Engineer: The target is the epsilon subunit of a bacterial F0F1 ATP synthase: MFLRVSVARLGSQMANYKVKSLRLPGYDGDLGFMAKRLPIMGIFKAGLIHARTLDDKQHVFATTGGFFEMVDNRLTLIFDAFYTVRDLEDYTPDPQNPSFGLYKVDADKLSAEEKKNYVLSMLRNEIGDNNVL

The starting binder is a nanobody: QVQLVESGGGLVQAGGTLKLSCAASGSTSNIYYMAWYRQAPGKQRELVASIWRNGDTNYADSVKGRFTISKDNAENTLYLRMNSLKPEDTAVYYCKATEVDGNVLSRYWGQGTQVTVSS

Predicted structure:
Amino acid sequence: MFLRVSVARLGSQMANYKVKSLRLPGYDGDLGFMAKRLPIMGIFKAGLIHARTLDDKQHVFATTGGFFEMVDNRLTLIFDAFYTVRDLEDYTPDPQNPSFGLYKVDADKLSAEEKKNYVLSMLRNEIGDNNVL
Amino acid sequence: QVQLVESGGGLVQAGGTLKLSCAASGSTSNIYYMAWYRQAPGKQRELVASIWRNGDTNYADSVKGRFTISKDNAENTLYLRMNSLKPEDTAVYYCKATEVDGNVLSRYWGQGTQVTVSS
């Protein structure tokens, strides 16, 4: 049994995926989605998206937030910005704040550039063990 | 599919030097992050040093200035040079790698190598 996920970007074609589960960064904690969940819609904040595909592989992405709608076994995501590990190749952590992304901040108070750096830091920490050094 | 094999551990007196090696084999081109961890008896496993694909390094405060992490990309081998060793550095040292293929994360551990530092 699987969940259909549709991802929309402004000015782009929708991308469609089949997953066993997906987790979004909600304002009151992570929101979990799987097949046959009751209809719900809302917003999600800056953070990481985790998805488990049908082959049981774990995928991770970063987002600056957006909107979701779960209806008829389809989760539709519209996000402000979306980043992958490929985007980390051009990312350099701030040496004055090496733990940025390891603890919760109020992302709504960040500028767009700060929010991007925050979620890229979260993604980097996810790859590198979430250690504060 | 990545396999990690550590070597270079042993018994050394305090103040001595050791160099650990971690040979990585298999599909190594997508390794983004490698690290050395250690675990002393009765303690939790802790990060010692890490190195990113772009060359960025990080060290635990307890080893800064004494340990150096490096990687030989041609031989796919991670190193940890340990100088000025102390009895509290006694532990099993583990190599870790994080592979990222597209958006898929995979994490691999070696079997560990024992380091014992005598007084």

With both chains numbered sequentially, where do they meet?

Analyst: The binder's CDR3 loop lies along a target strand, Lys57 to Phe61, and reaches the target's Val85. All three CDRs and framework Tyr37 contact a helical stretch of the target from Arg124 to Asp129. These structures and all the binding outcomes are computational predictions, with no experimental measurement behind them.

Engineer: The starting nanobody is the baseline. Is binding worse or better with tyrosine 33 to phenylalanine?

Analyst: Neither; predicted binding is about the same, so the baseline stays. In CDR1, Tyr33 rests on the target's Gly128 and Asp129 and hydrogen-bonds to the latter. Phenylalanine, lacking the hydroxyl, keeps only Gly128, which suggests that bond is dispensable here.

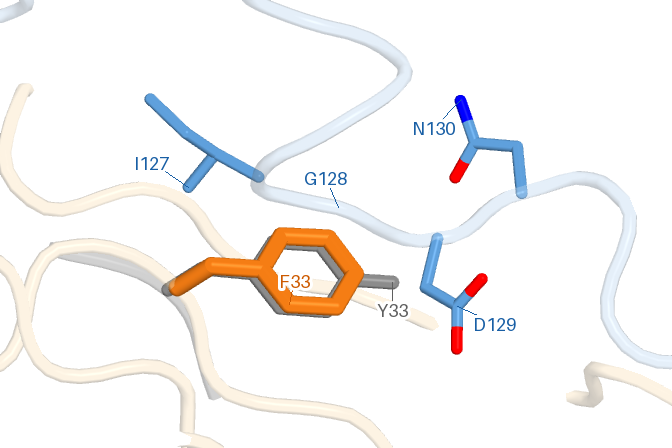
Tyrosine 33 to phenylalanine, with the old side chain gray, the new one orange, and target residues including Gly128 and Asp129 blue. Dashes in these pictures mark polar contacts in a single prediction; the discussion ignores those that don't recur across predictions.

Engineer: Tell me what tyrosine 33 to asparagine, serine 50 to tryptophan and lysine 96 to threonine do to affinity.

Analyst: They lower predicted affinity sharply. Tyr33 loses its ring, CDR2's Ser50, with no steady contact, becomes bulky, and CDR3's Lys96 loses a positive charge near the target's Asp129. No reliable binding arrangement emerges, so the cause stays open.

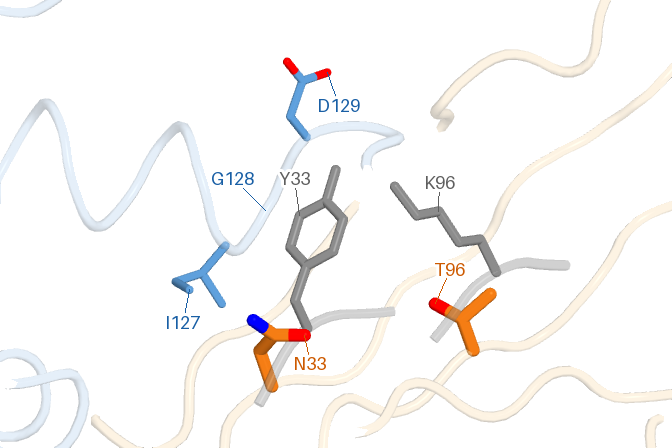
Tyrosine 33 to asparagine and lysine 96 to threonine, beside target Ile127, Gly128 and Asp129.

Engineer: Does the asparagine 54 to aspartate variant gain or lose affinity?

Analyst: It gains predicted affinity and becomes the baseline. This CDR2 residue goes from grazing the target's Tyr91 to grazing its Arg124, while the binder's Tyr33 stops packing on Asp129. No salt bridge forms at 54, but a negative charge near arginine plausibly helps.

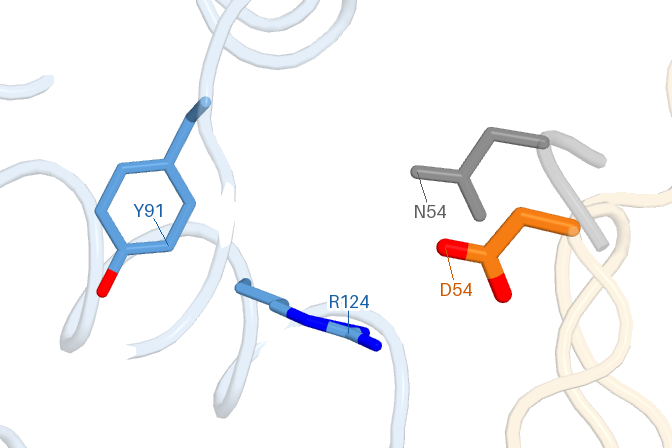
Asparagine 54 to aspartate, with target Tyr91 and Arg124.

Engineer: What would you expect from aspartate 54 to phenylalanine, asparagine 103 to tyrosine and leucine 105 to isoleucine?

Analyst: Expect much weaker binding. Phe54 trades the charge near the target's Arg124 for packing on Leu88 and Glu89. In CDR3, Tyr103 keeps its packing but loses the backbone hydrogen bond to the target's Val60. Ile105 loses the one to Gln58, along with contact to Glu126. Loosened pairing with the strand may contribute, though no swap is isolated.

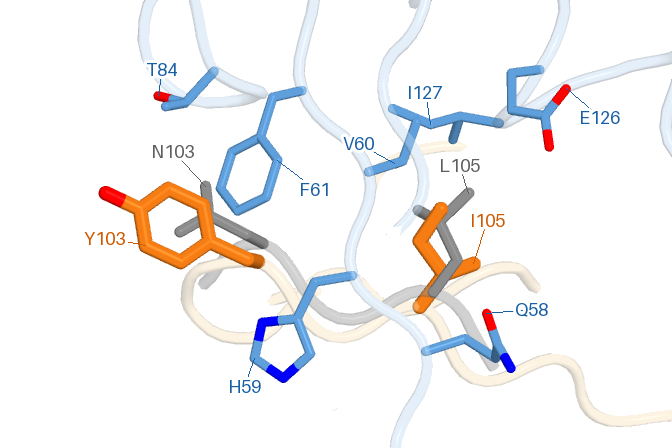
Asparagine 103 to tyrosine and leucine 105 to isoleucine, along target Gln58 to Phe61.

Engineer: Sort threonine 98 to isoleucine, glycine 102 to alanine and arginine 107 to histidine: stronger binder, weaker binder or no change.

Analyst: A far weaker predicted binder, with no dependable placement. All three sit in CDR3. Thr98 hydrogen-bonds to the backbone of the target's Ile127, Gly102 skims Val85, and Arg107 forms salt bridges with Glu126 and Asp129. Isoleucine has no hydroxyl and histidine is shorter and mostly neutral, so lost polar contacts are a reasonable suspicion.

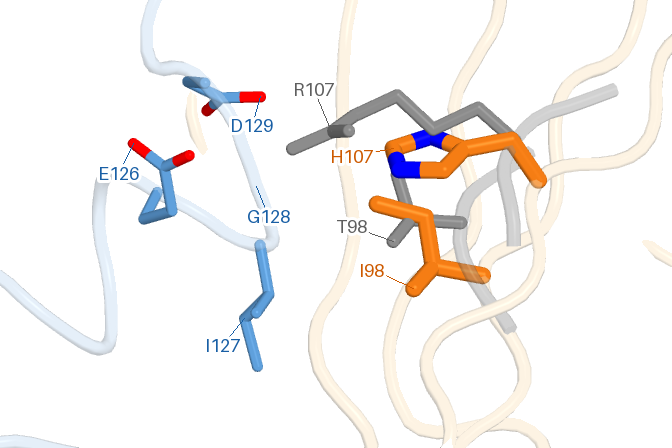
Arginine 107 to histidine and threonine 98 to isoleucine, near target Glu126 to Asp129.

Engineer: Should I prioritize tryptophan 52 to tyrosine, threonine 98 to isoleucine and asparagine 103 to serine?

Analyst: No; predicted binding falls steeply. CDR2's Trp52 covers the target's Arg124, Ile127 and Gly128, and Asn103 lies against His59, Phe61 and Thr84. Both shrink, and position 98 again loses its hydroxyl. The modelled complex is too uncertain to separate these effects.

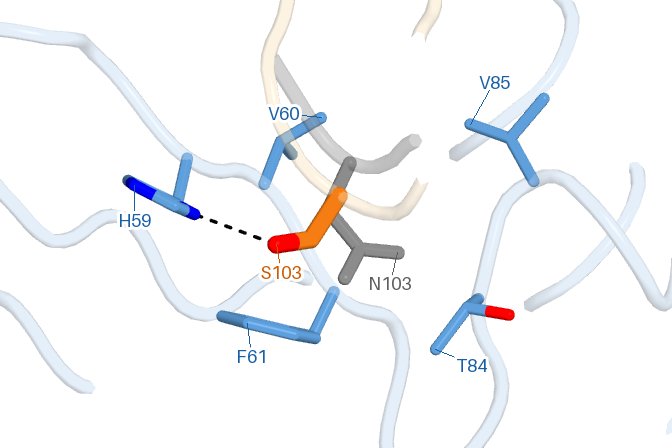
Asparagine 103 to serine, with target His59, Val60, Phe61 and Thr84.

Engineer: Is binding worse or better with valine 100 to isoleucine?

Analyst: Worse, as predicted against the baseline. Both side chains pack from CDR3 onto the target's Val85 and Ile127, so the contacts don't explain it. Perhaps this hydrophobic spot has little room for another carbon.

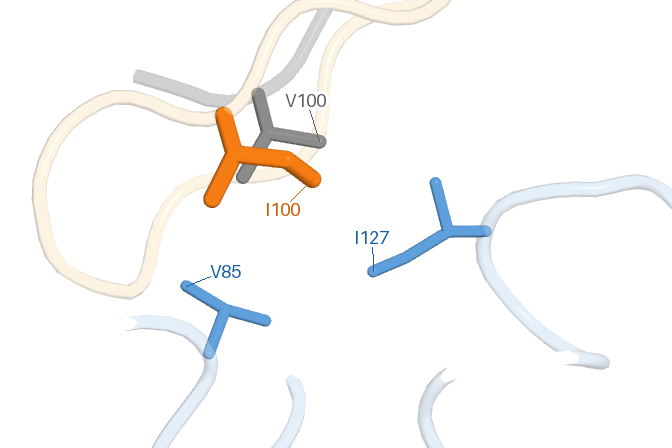
Valine 100 to isoleucine, with target Val85 and Ile127.

Engineer: Tell me what tyrosine 59 to valine, glycine 102 to isoleucine and valine 104 to tyrosine do.

Analyst: They lower computed affinity greatly, leaving no trustworthy structure. The binder's Tyr59, in CDR2, only brushes the target's Leu133, while Val104 sits on Lys57 and His59. Extra bulk at 102 and 104 could disturb CDR3, especially as glycine allows backbone shapes that other residues resist.

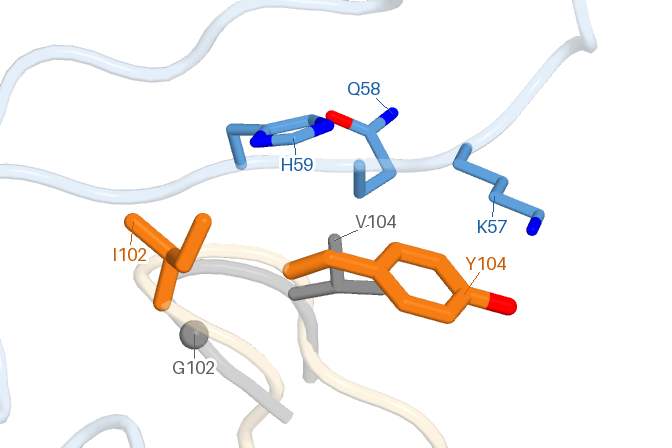
Valine 104 to tyrosine and glycine 102 to isoleucine, beside target Lys57, Gln58 and His59.

Engineer: Does arginine 107 to asparagine gain or lose affinity?

Analyst: It loses a great deal of predicted affinity, and the binder has no convincing placement. Arg107 pairs with the target's Glu126 and Asp129 and hydrogen-bonds to the Glu126 backbone. Since this swap stands alone, it suggests the acidic patch needs a reach and charge that asparagine lacks.

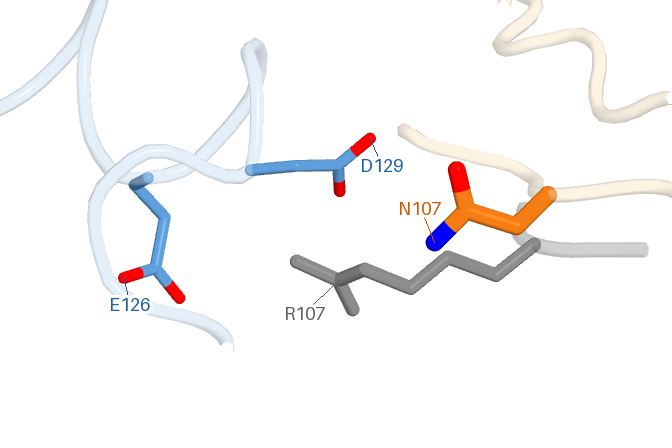
Arginine 107 to asparagine, with target Glu126 and Asp129.

Engineer: What would you expect from tyrosine 33 to asparagine with arginine 107 to lysine?

Analyst: Expect weaker binding. Asn33 stays on the target's Gly128, exchanging a hydrogen bond to its backbone for one to Asp129, and the binder's Ala35 and Leu47 gain packing there too. But Lys107 hardly reaches Glu126, and the salt bridges vanish. Charge alone may not replace arginine's broad hydrogen-bonding tip.

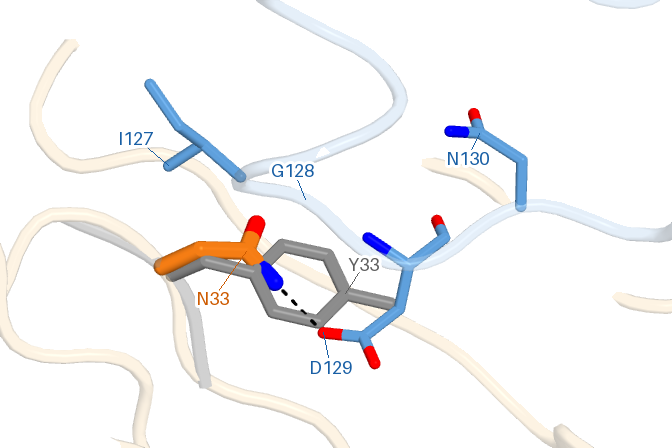
Tyrosine 33 to asparagine, with target Ile127 to Asn130.

Engineer: Which bin takes aspartate 54 to isoleucine with valine 100 to leucine?

Analyst: Much weaker binder, by prediction. The pair removes the acid near the target's Arg124 and enlarges the residue on Val85 and Ile127. Either could hurt, judging from earlier trials, but the new contacts can't be read reliably.

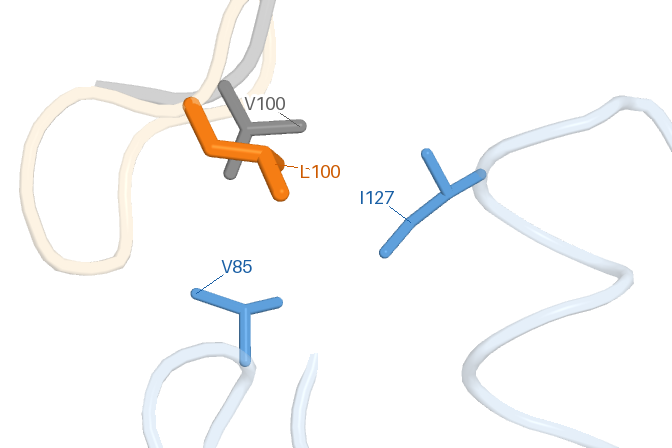
Valine 100 to leucine, with target Val85 and Ile127.

Engineer: Should I prioritize aspartate 56 to valine, asparagine 103 to leucine and arginine 107 to lysine?

Analyst: No; modelled binding falls. Val56, in CDR2, gives up a salt bridge with the target's Arg124. Lys107 holds the Glu126 backbone but forms no salt bridge. Leu103 preserves asparagine's packing and backbone bond, and the binder's Tyr33 regains packing on Asp129, so lost charge pairing seems the likelier cause.

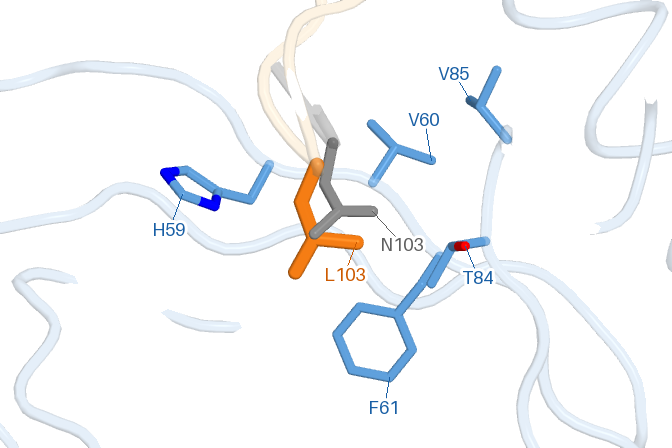
Asparagine 103 to leucine, with target His59, Val60, Phe61 and Thr84.

Engineer: Is binding worse or better with aspartate 54 to glutamate, tyrosine 59 to valine and threonine 98 to serine?

Analyst: Better in the predictions, and all three enter the baseline. Glutamate, a carbon longer, forms a salt bridge with the target's Arg124 where aspartate only came close. Ser98 retains the packing and hydrogen bond at Ile127, and Val59 has no steady target contact. The bridge is an appealing explanation, but the credit belongs to the set.

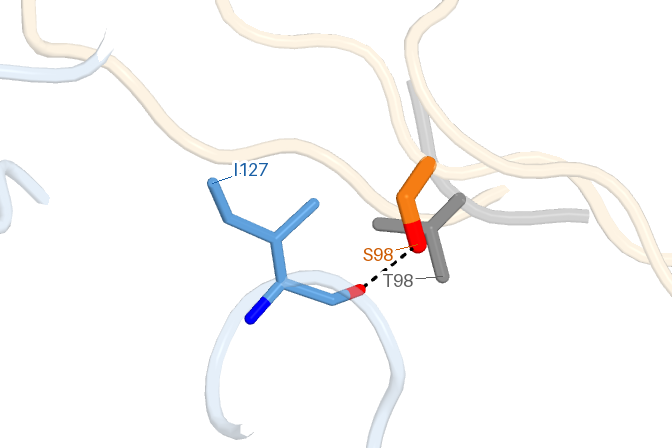
Threonine 98 to serine, with target Ile127.

Engineer: Tell me what valine 104 to glycine, leucine 105 to tyrosine and arginine 107 to lysine do.

Analyst: They lower predicted affinity a long way. Gly104 gives up packing on the target's Lys57 and His59, and Lys107 loses the Glu126 salt bridge. Elsewhere, the binder's Val100 leaves Ile127 and its Lys96 loses a bridge to Asp129. Tyr105 adds packing on Gln58 and a hydrogen bond to Glu126, and more bonds appear at Asp129 and Asn130, apparently without compensating.

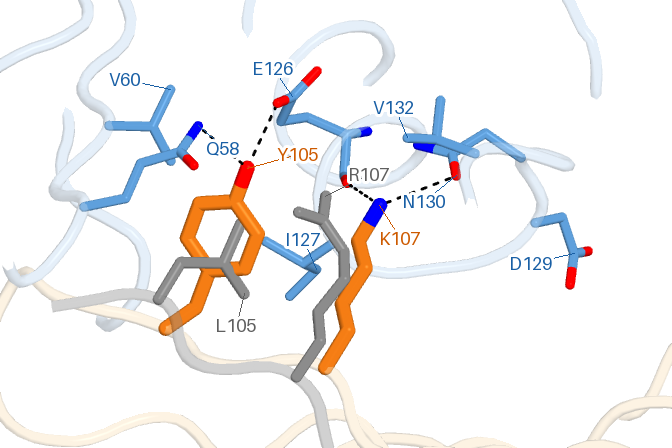
Leucine 105 to tyrosine and arginine 107 to lysine, near target Gln58, Val60, Glu126 and Ile127.

Engineer: Does serine 50 to asparagine with leucine 105 to isoleucine gain or lose affinity?

Analyst: It gains computed affinity, and both swaps join the baseline. Asn50 hydrogen-bonds to the target's Asp129, where serine had no steady contact. Ile105 still packs on Val60, Glu126 and Ile127, though the backbone bond to Gln58 goes. The binder's Lys96 and Asn103 gain bonds to the backbones of Gly128 and Val85, respectively. So isoleucine, earlier part of a losing set, can be accommodated, although its own contribution is unknown.

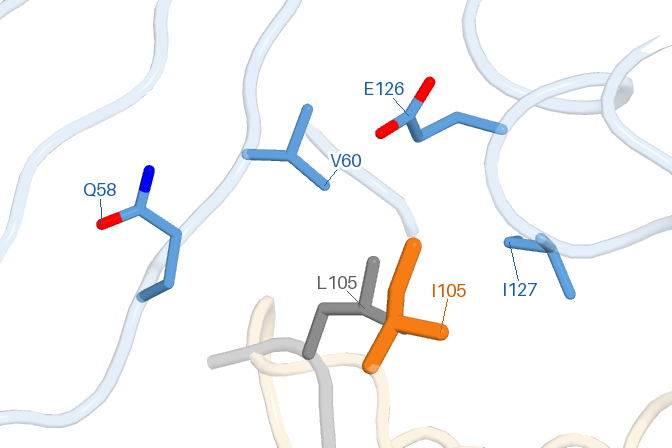
Leucine 105 to isoleucine, with target Gln58, Val60, Glu126 and Ile127.

Engineer: What would you expect from asparagine 103 to threonine?

Analyst: Weaker binding, most likely. Threonine keeps the backbone pairing with the target's Val60, adds packing on His59 and Thr84, and hydrogen-bonds to His59. However, it drops the bond to the Val85 backbone, and the binder's Leu47 leaves Asp129. The longer amide may suit this baseline better, despite touching less.

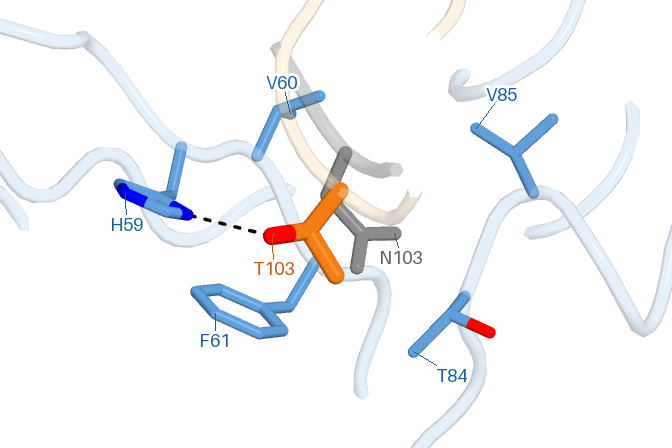
Asparagine 103 to threonine, with target His59, Val60, Phe61, Thr84 and Val85.

Engineer: Sort tyrosine 33 to threonine, serine 98 to glycine and glycine 102 to arginine into a bin.

Analyst: A far weaker predicted binder. Thr33 moves from the target's Gly128 and Asp129 to Ile127, Gly98 loses the hydrogen bond to Ile127, and Arg102 merely grazes Val85. The whole binder shifts: its Tyr32 gains Arg124 and Ile127, while Tyr37 and Leu47 release Asp129 and Trp52 releases Ile127. Trimming the side chains at 33 and 98 may let it slip.

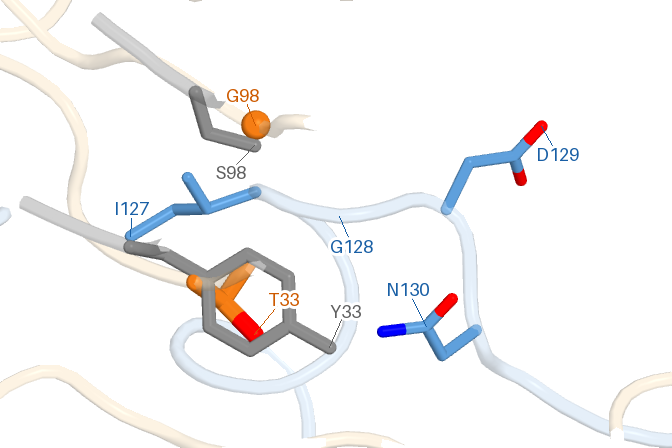
Tyrosine 33 to threonine and serine 98 to glycine, beside target Ile127 to Asn130.

Engineer: Should I prioritize serine 98 to tyrosine with glycine 102 to valine?

Analyst: No; predicted binding drops heavily, with no credible bound structure. A large ring may not fit where Ser98 meets the target's Ile127, and valine may constrain the loop at 102. This trial can't tell which matters.

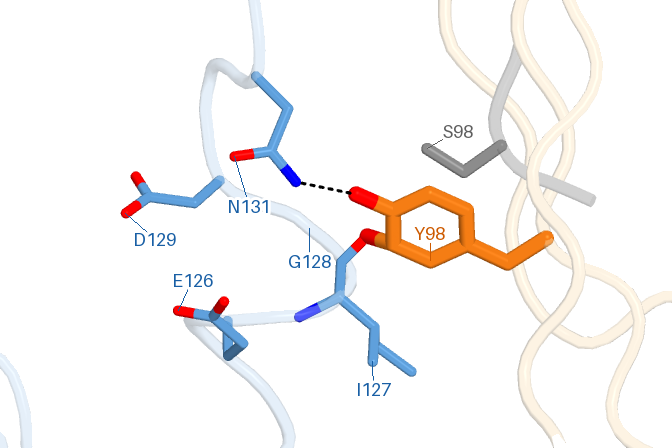
Serine 98 to tyrosine, with target Glu126 to Asp129.

Engineer: Which design is best overall?

Analyst: The current baseline, which carries Asn50, Glu54, Val59, Ser98 and Ile105. It is predicted to bind far better than the start, with a confidently modelled interface: QVQLVESGGGLVQAGGTLKLSCAASGSTSNIYYMAWYRQAPGKQRELVANIWREGDTNVADSVKGRFTISKDNAENTLYLRMNSLKPEDTAVYYCKASEVDGNVISRYWGQGTQVTVSS

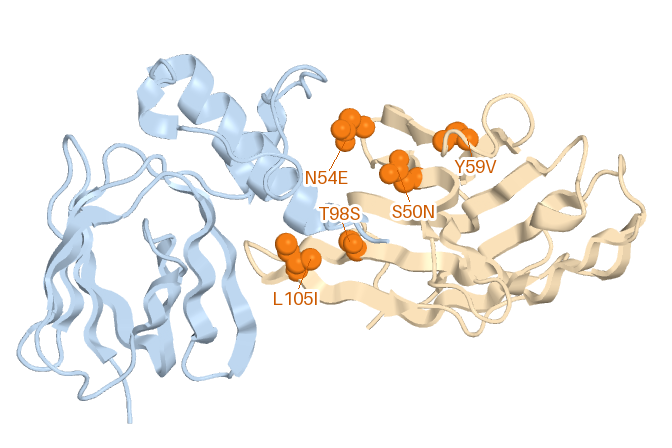
The final complex, with the target pale blue, the binder pale orange and side chains that differ from the start as orange spheres.

Engineer: So what does this target want from a binder?

Analyst: The predictions favor matching the charges along its helical stretch. Binder acids at 54 and 56 meet the target's Arg124, and arginine at 107 meets Glu126. The binder's Asn50, Tyr37 and Tyr33 hydrogen-bond to Asp129, though phenylalanine serves about as well at 33.

Around the target's Ile127, they favor tryptophan at binder position 52, a small hydroxyl side chain at 98, valine at 100, and isoleucine or leucine at 105. Along the target's strand, they favor Asn103 pairing with Val60, and Val104 resting on Lys57 and His59.

The clearest swaps to avoid, each predicted to weaken binding alone, are arginine 107 to asparagine, valine 100 to isoleucine and asparagine 103 to threonine. Lysine at 107, hydrophobic residues at 54 or 56, loss of the small hydroxyl residue at 98 and any replacement of Gly102 also look unfavorable, but only on evidence from combined swaps.